# Side-chain changes in a minibinder against a VRR-NUC domain-containing protein

The target was a VRR-NUC domain-containing protein from Candidatus Colwellbacteria.

Target sequence: MNVQDTRSPVGYMDEKFFAHPLEKRMAVMLDRKGIGYRYRVPVHVIRDGEERETEIDFILFSPIYVRGYGLVKYIEMKNKMSKSARQQQVLLKDNGYVTLIVTAKLMEVFEKNGFLERRKVPTPVAD

Starting binder sequence: DEEAIDFLLRASHRAQHSDDPRDVETLREALASLNRAIARYPPGEAPDVLQGLRAVAEEFLAQ

A model of the two together, with the target as the first chain:
Amino acid sequence: MNVQDTRSPVGYMDEKFFAHPLEKRMAVMLDRKGIGYRYRVPVHVIRDGEERETEIDFILFSPIYVRGYGLVKYIEMKNKMSKSARQQQVLLKDNGYVTLIVTAKLMEVFEKNGFLERRKVPTPVAD
Amino acid sequence: DEEAIDFLLRASHRAQHSDDPRDVETLREALASLNRAIARYPPGEAPDVLQGLRAVAEEFLAQ
Repeated sequence: MNVQDTRSPVGYMDEKFFAHPLEKRMAVMLDRKGIGYRYRVPVHVIRDGEERETEIDFILFSPIYVRGYGLVKYIEMKNKMSKSARQQQVLLKDNGYVTLIVTAKLMEVFEKNGFLERRKVPTPVAD
Repeated sequence: DEEAIDFLLRASHRAQHSDDPRDVETLREALASLNRAIARYPPGEAPDVLQGLRAVAEEFLAQ
């Protein structure tokens, strides 16, 4: 089995993907944290009784814990939180894809604070 | 501050996935709670996470 095309799994091939800047920022953060993901993943949903194909920006290989949101497997980047963006999220949720929407403001929070992990316990006191 | 952060993040996530206006009102309550937490600090000195989460909630609630 020849697998040389897996040498650059994600992230470092994003010059060939002109993702929106927000998607690149998330990919950089996920890569830096060693979190594996697929990018621009087609999924199937039922909309108005009909099967449709839509896309999720990031599907993580394994869920991660994000404070306040819980276990997150699906991430969607949006420049703004419009009514159509919320309607899309409701559709995805009804089809089993509970996504975390990350806007530029939330991305900035994550870049500065990580995924909001609580602080580690300090090193034990020496005598 | 930890309770205000948790409330805001959960209310924000719920509102992202809901057409129910009660979920938007819950987010307004969470923002008010966060603003009370920020107000305990001198102007401009609240932790960055509190200020950033305020901006996230305000962006969602913009009319």

All structures and binding effects described here came from computation rather than measurement.

## The helix 1 loop and the flanks of the interface

Our calculations indicated that A15G + D19R strongly disfavored complex formation. Binder Ala15 in helix 1 had grazed target Arg86, and Asp19 in the following loop had grazed target Val90. The mutant could not be placed reliably. Glycine may have loosened the helix, or the new arginine may have been repelled by Arg86.

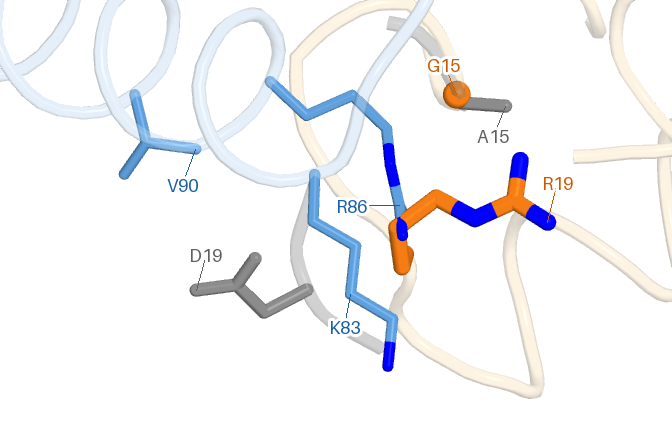
A15G + D19R overlaid on the earlier pose near target Lys83, Arg86 and Val90, with old side chains gray, new ones orange and target residues blue. Throughout, dashed lines are the polar contacts of just the one model drawn; some don't hold up in repeat predictions, and the text doesn't count them.

R10S + V49E gave a worse predicted binder than the starting design. In helix 1, the short Ser10 kept little of the contact that Arg10 had made with target Gly68. In helix 3, Glu49 still met target Asn113, but possibly at the cost of partly burying a charge.

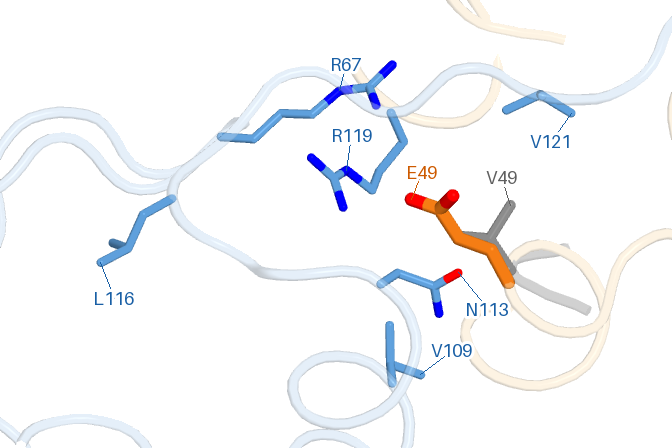
V49E near target Arg67, Val109 and Asn113.

## Helix 3 at Thr103 and Lys105

Under V56I + E59M, predicted affinity fell sharply. Binder Val56 had rested against target Lys105 and Leu106, while Glu59 had touched Lys105 and hydrogen-bonded to target Thr103. No dependable complex emerged, perhaps because isoleucine crowded the site or methionine could not replace the polar interaction.

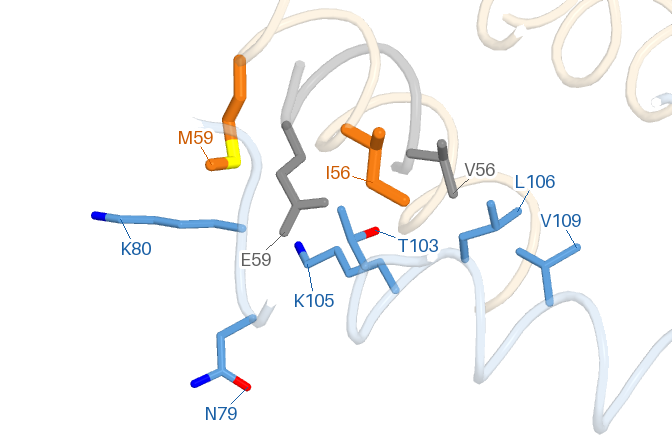
V56I + E59M near target Thr103, Lys105 and Leu106.

With L9F + E59L, computed affinity was far below that of the running best. Binder Leu9 in helix 1 had lain along target Arg67, Gly68 and Tyr69. The mutant's position was too uncertain to show what the larger ring did there, and the carboxylate beside target Lys105 had again been removed.

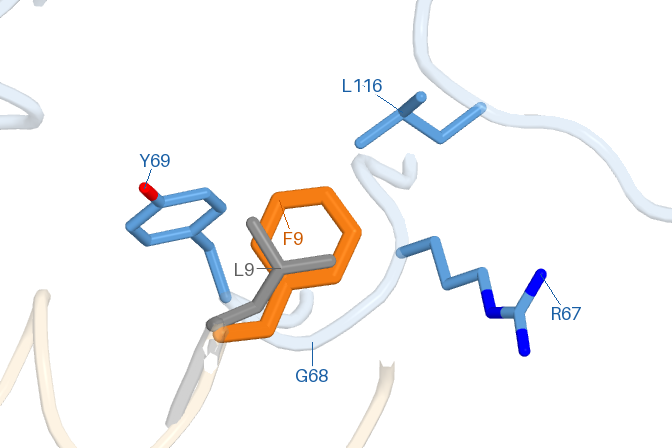
L9F overlaid on the earlier pose near target Arg67, Gly68 and Tyr69.

The L53N + E59K mutant's predicted engagement with the target faded greatly, leaving no credible arrangement. Asparagine replaced the helix 3 leucine that had covered target Val109, and lysine reversed the charge next to target Lys105. Either the lost hydrophobic contact or repulsion could have been responsible.

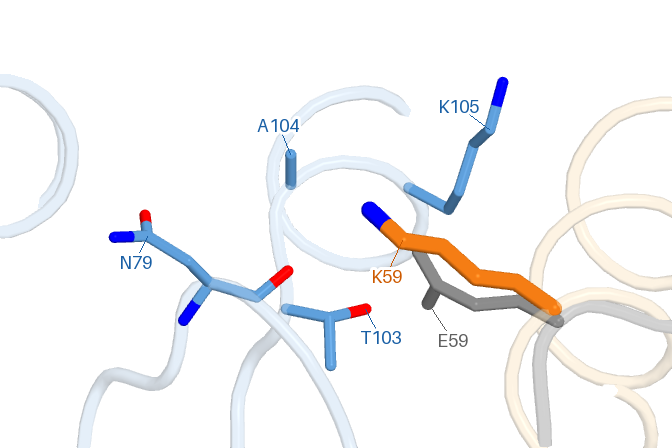
E59K overlaid on the earlier pose near target Thr103 and Lys105.

## The surface from Arg67 to Asn113

Our calculations indicated that H13F + V49I favored complex formation, and this mutant became the running best. Binder His13 in helix 1 had touched target Tyr69, whereas Phe13 reached Leu100 as well. Ile49 kept valine's contact with target Asn113. A nonpolar ring plausibly suited the tyrosine and leucine better, although the two changes were not separated.

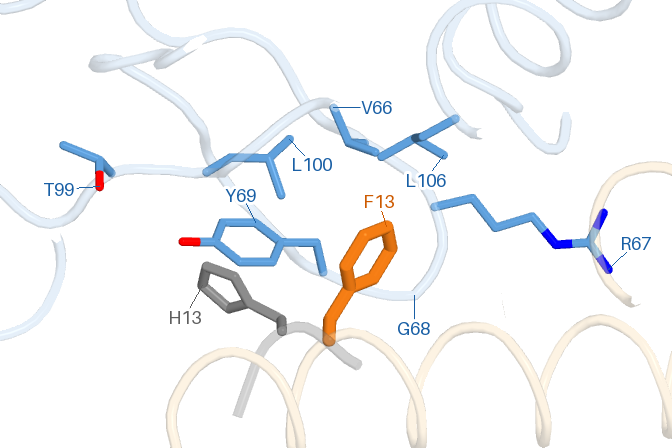
H13F near target Tyr69, Leu100 and Leu106.

I49Q + A55L produced a poorer predicted binder. Gln49 added target Phe115 to the Asn113 contact, and Leu55 in helix 3 leaned on target Lys105, which alanine had only brushed. Binder Gln16 also came against target Gln89. These added contacts did not explain the decline, though position 49 had once more become polar.

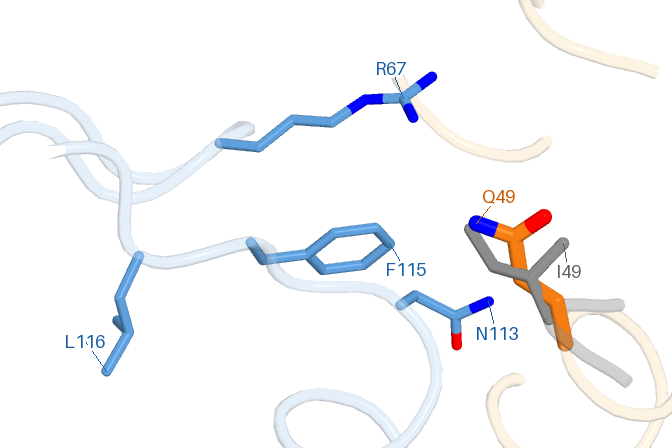
I49Q near target Asn113 and Phe115.

Under E2Q + I5F, both early in helix 1, modelled affinity dropped steeply. The salt bridge from binder Glu2 to target Arg67 became a hydrogen bond, and Phe5 extended beyond Arg67 to target Val109 and Asn113. Binder Asp6 approached the like-charged target Glu117, while binder Ser18 and Phe60 lost target Arg86. Despite new contacts from binder Glu59 to target Met81, weaker charge pairing and a shifted fit may have been costly.

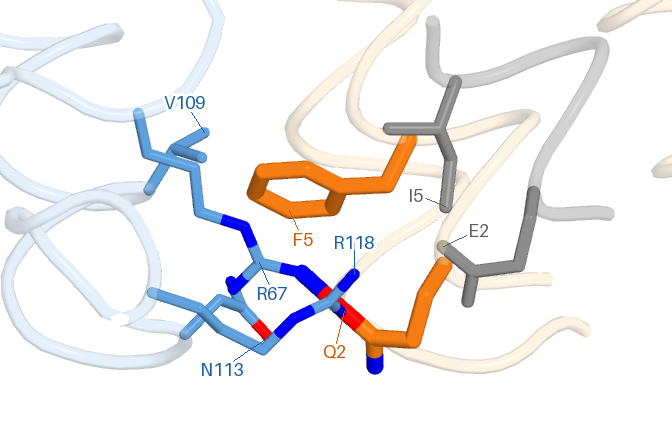
E2Q + I5F near target Arg67, Val109 and Asn113.

## Met81 and its neighbors

With Q16M + H17N, late in helix 1, predicted affinity rose above that of the running best, and both changes were carried forward. Gln16 had touched target Met81 and Ile101 and hydrogen-bonded to Gln89 and the Ile101 backbone. Met16 exchanged this arrangement for nonpolar contact with Met81 and Leu106.

Asn17 gave up histidine's contact with target Val98, kept a hydrogen bond to Gln89 and bonded to Arg86 through its own backbone. Elsewhere, binder Ile5, Ser18 and Glu59 lost interactions with target Arg67, Arg86 and Thr103, respectively. Better burial of hydrophobic surface may have outweighed those losses.

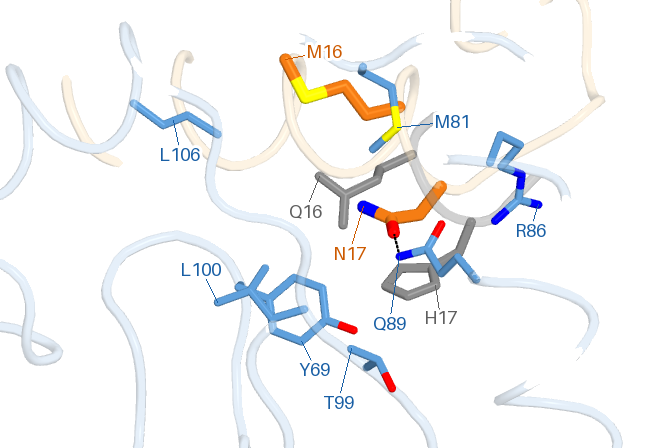
Q16M + H17N near target Met81, Arg86, Gln89 and Leu106.

The I49L + E59R mutant's engagement with the target was predicted to weaken severely, and its placement was unresolved. Binder Ile49 had met target Asn113, while Glu59 had by then lain against target Lys80 and Lys105, forming a salt bridge with the latter. An arginine between those lysines seemed the likelier liability.

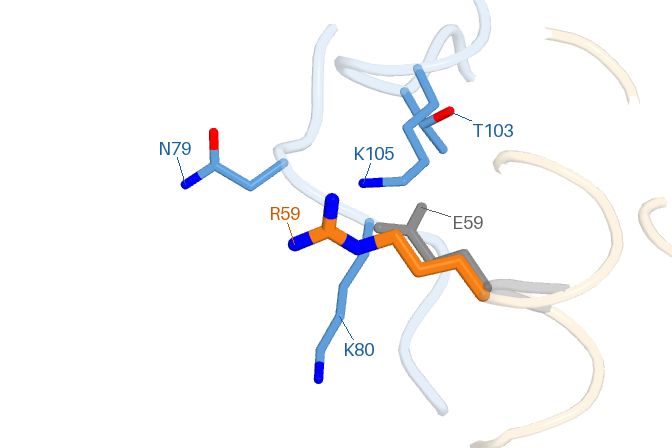
E59R overlaid on the earlier pose near target Lys80 and Lys105.

Our calculations indicated that L9F + F60R heavily disfavored complex formation. Binder Phe9 spread from target Arg67 to Gly68, Val109 and Phe110, but Arg60 in helix 3 lost the hold that phenylalanine had had on target Met81. Uncovering that methionine may have mattered, although Phe9 had now appeared in two much weaker mutants.

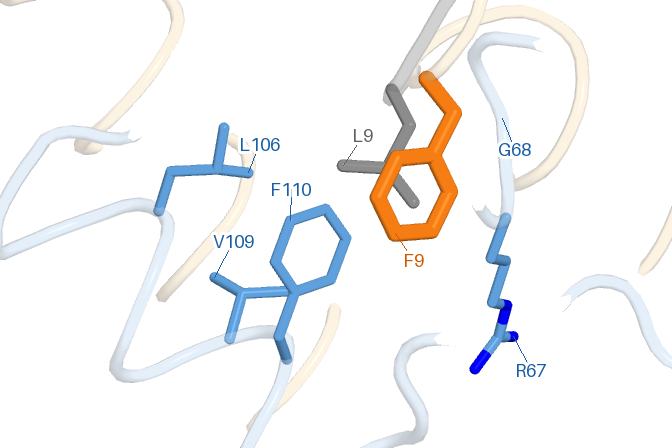
L9F near target Arg67, Gly68, Val109 and Phe110.

## The helical face from Lys105 to Asn113

R40Q + I49V yielded a better predicted binder, which became the running best. Binder position 40, in helix 2, made no lasting target contact with either side chain. The restored Val49 still met target Asn113. Binder Ile5 regained target Arg67 and Leu9 reached target Phe110, while Arg10 left target Gly68. Helix 1 may have settled more snugly, but neither change could be credited alone.

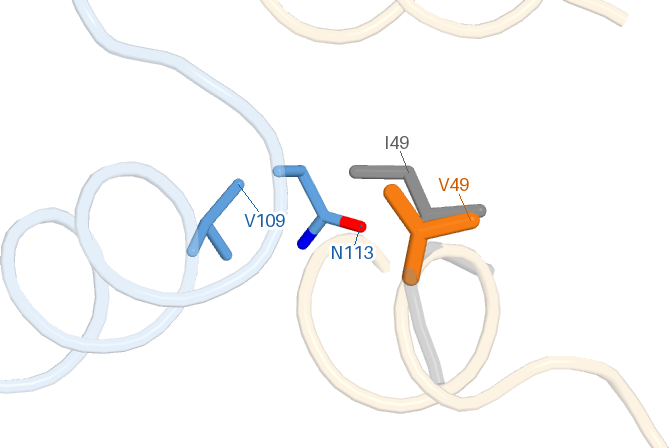
I49V near target Val109 and Asn113.

Under I5M + E59Q, computed affinity decreased greatly. Met5 reached target Asn113 in addition to Arg67, and binder Gln63 met target Met81. Gln59 kept target Lys105 but lost Lys80. Because glutamine resembles glutamate in size, the result suggested a role for the negative charge, though Met5 may have contributed.

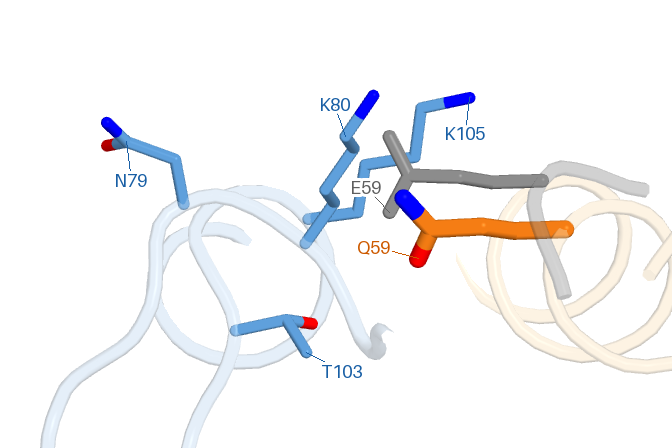
E59Q near target Lys80 and Lys105.

With A55D + V56E, predicted affinity fell far below that of the running best. Asp55 added a salt bridge to its contact with target Lys105, but Glu56 left Lys105 and Leu106 to hydrogen-bond with Thr103. Binder Ile5, Leu9 and Met16 lost contacts, and binder Asp48 neared the like-charged target Glu108. The new polar bonds apparently could not repay the lost nonpolar fit.

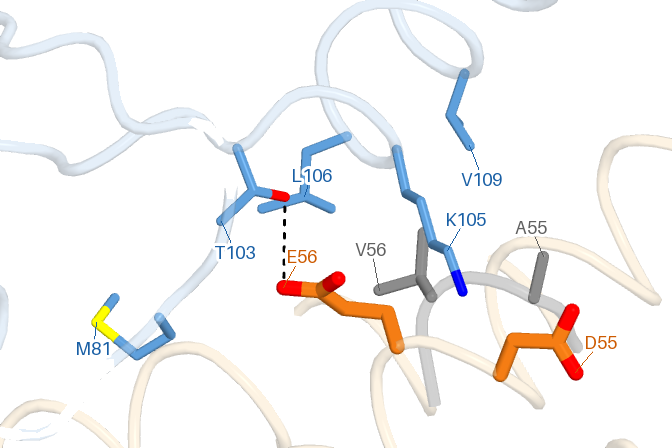
A55D + V56E near target Thr103, Lys105 and Leu106.

The F13T + A55H mutant's modelled engagement with the target diminished greatly. Binder Phe13 had spanned target Gly68, Tyr69, Leu100, Leu106 and Phe110. Thr13 retained only Tyr69 and a hydrogen bond to the Gly68 backbone, and binder Met16 lost Leu106. His55 touched target Lys105 as alanine had, so the vacated hydrophobic patch was the more probable cause.

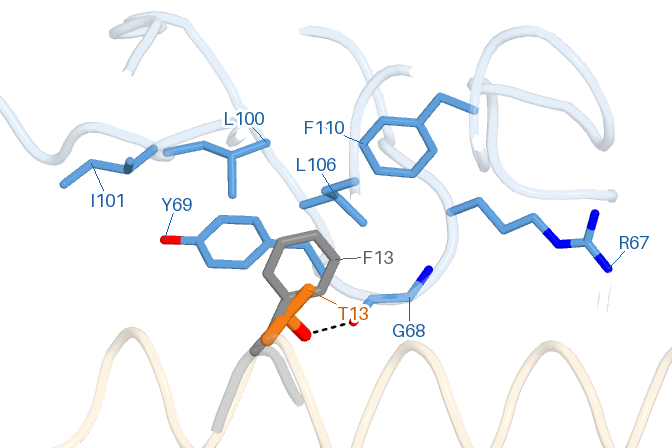
F13T near target Gly68, Tyr69, Leu100, Leu106 and Phe110.

Our calculations indicated that I5L + V56Y markedly disfavored complex formation. Leu5 touched target Asn113 as well as Arg67, and Tyr56 kept valine's partners, target Lys105 and Leu106. However, binder Leu9 and Phe13 lost target Phe110, and Met16 lost Leu106. The bulky tyrosine may have lifted helix 1 off this patch, even as binder Arg10 and Leu53 regained target Gly68 and Val109.

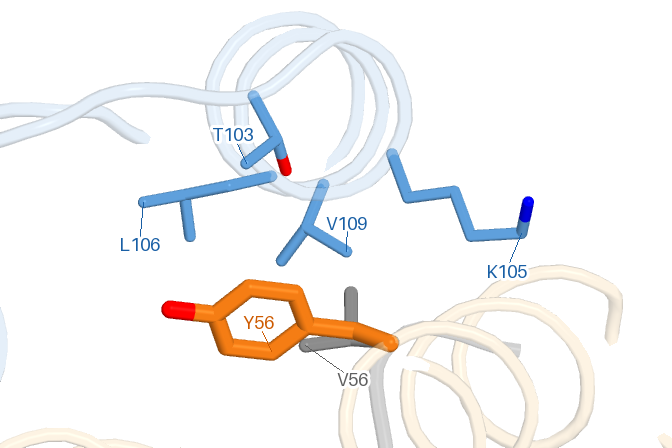
V56Y near target Thr103, Lys105, Leu106 and Val109.

## The interface as a whole

The best design overall carried H13F + Q16M + H17N + R40Q, with position 49 back at valine. It was predicted to bind far better than the starting design, through a confidently modelled interface.

Final binder sequence: DEEAIDFLLRASFRAMNSDDPRDVETLREALASLNRAIAQYPPGEAPDVLQGLRAVAEEFLAQ

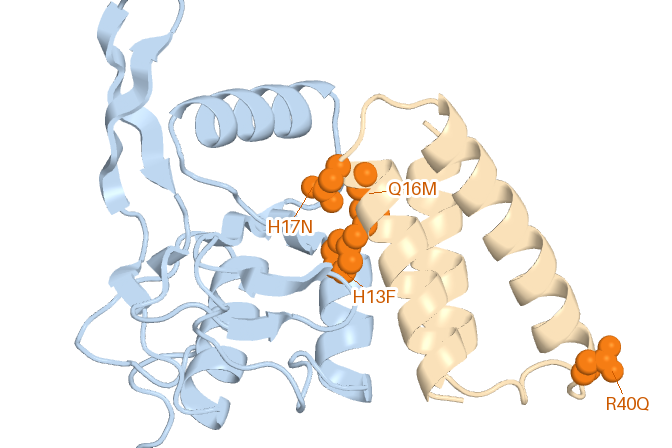
The final complex, with the target pale blue, the binder pale orange and side chains that differ from the start as orange spheres.

The predictions favored a hydrophobic center, with binder Phe13 covering target Tyr69, Leu100, Leu106 and Phe110. Around it, Leu9 met Phe110, Met16 bridged Met81 and Leu106, Phe60 covered Met81, and the compact Val56 fitted against Lys105 and Leu106. At the rim they favored acidic residues facing the target's basic ones: binder Glu2 and Asp6 at Arg67, Asp19 at Arg86, and Glu59 between Lys80 and Lys105. Binder Asn17 supplied a hydrogen bond to target Gln89, and valine or isoleucine suited position 49 beside target Asn113.

The predictions argued against removing the charge at binder position 59, placing polar side chains at 13, 49, 53, 56 or 60, replacing Ile5, or enlarging residues 9, 55 or 56. Because changes came in pairs, these preferences remained inferences. Extra contacts alone were a poor guide, and the favored designs combined a close nonpolar fit with complementary charges around it.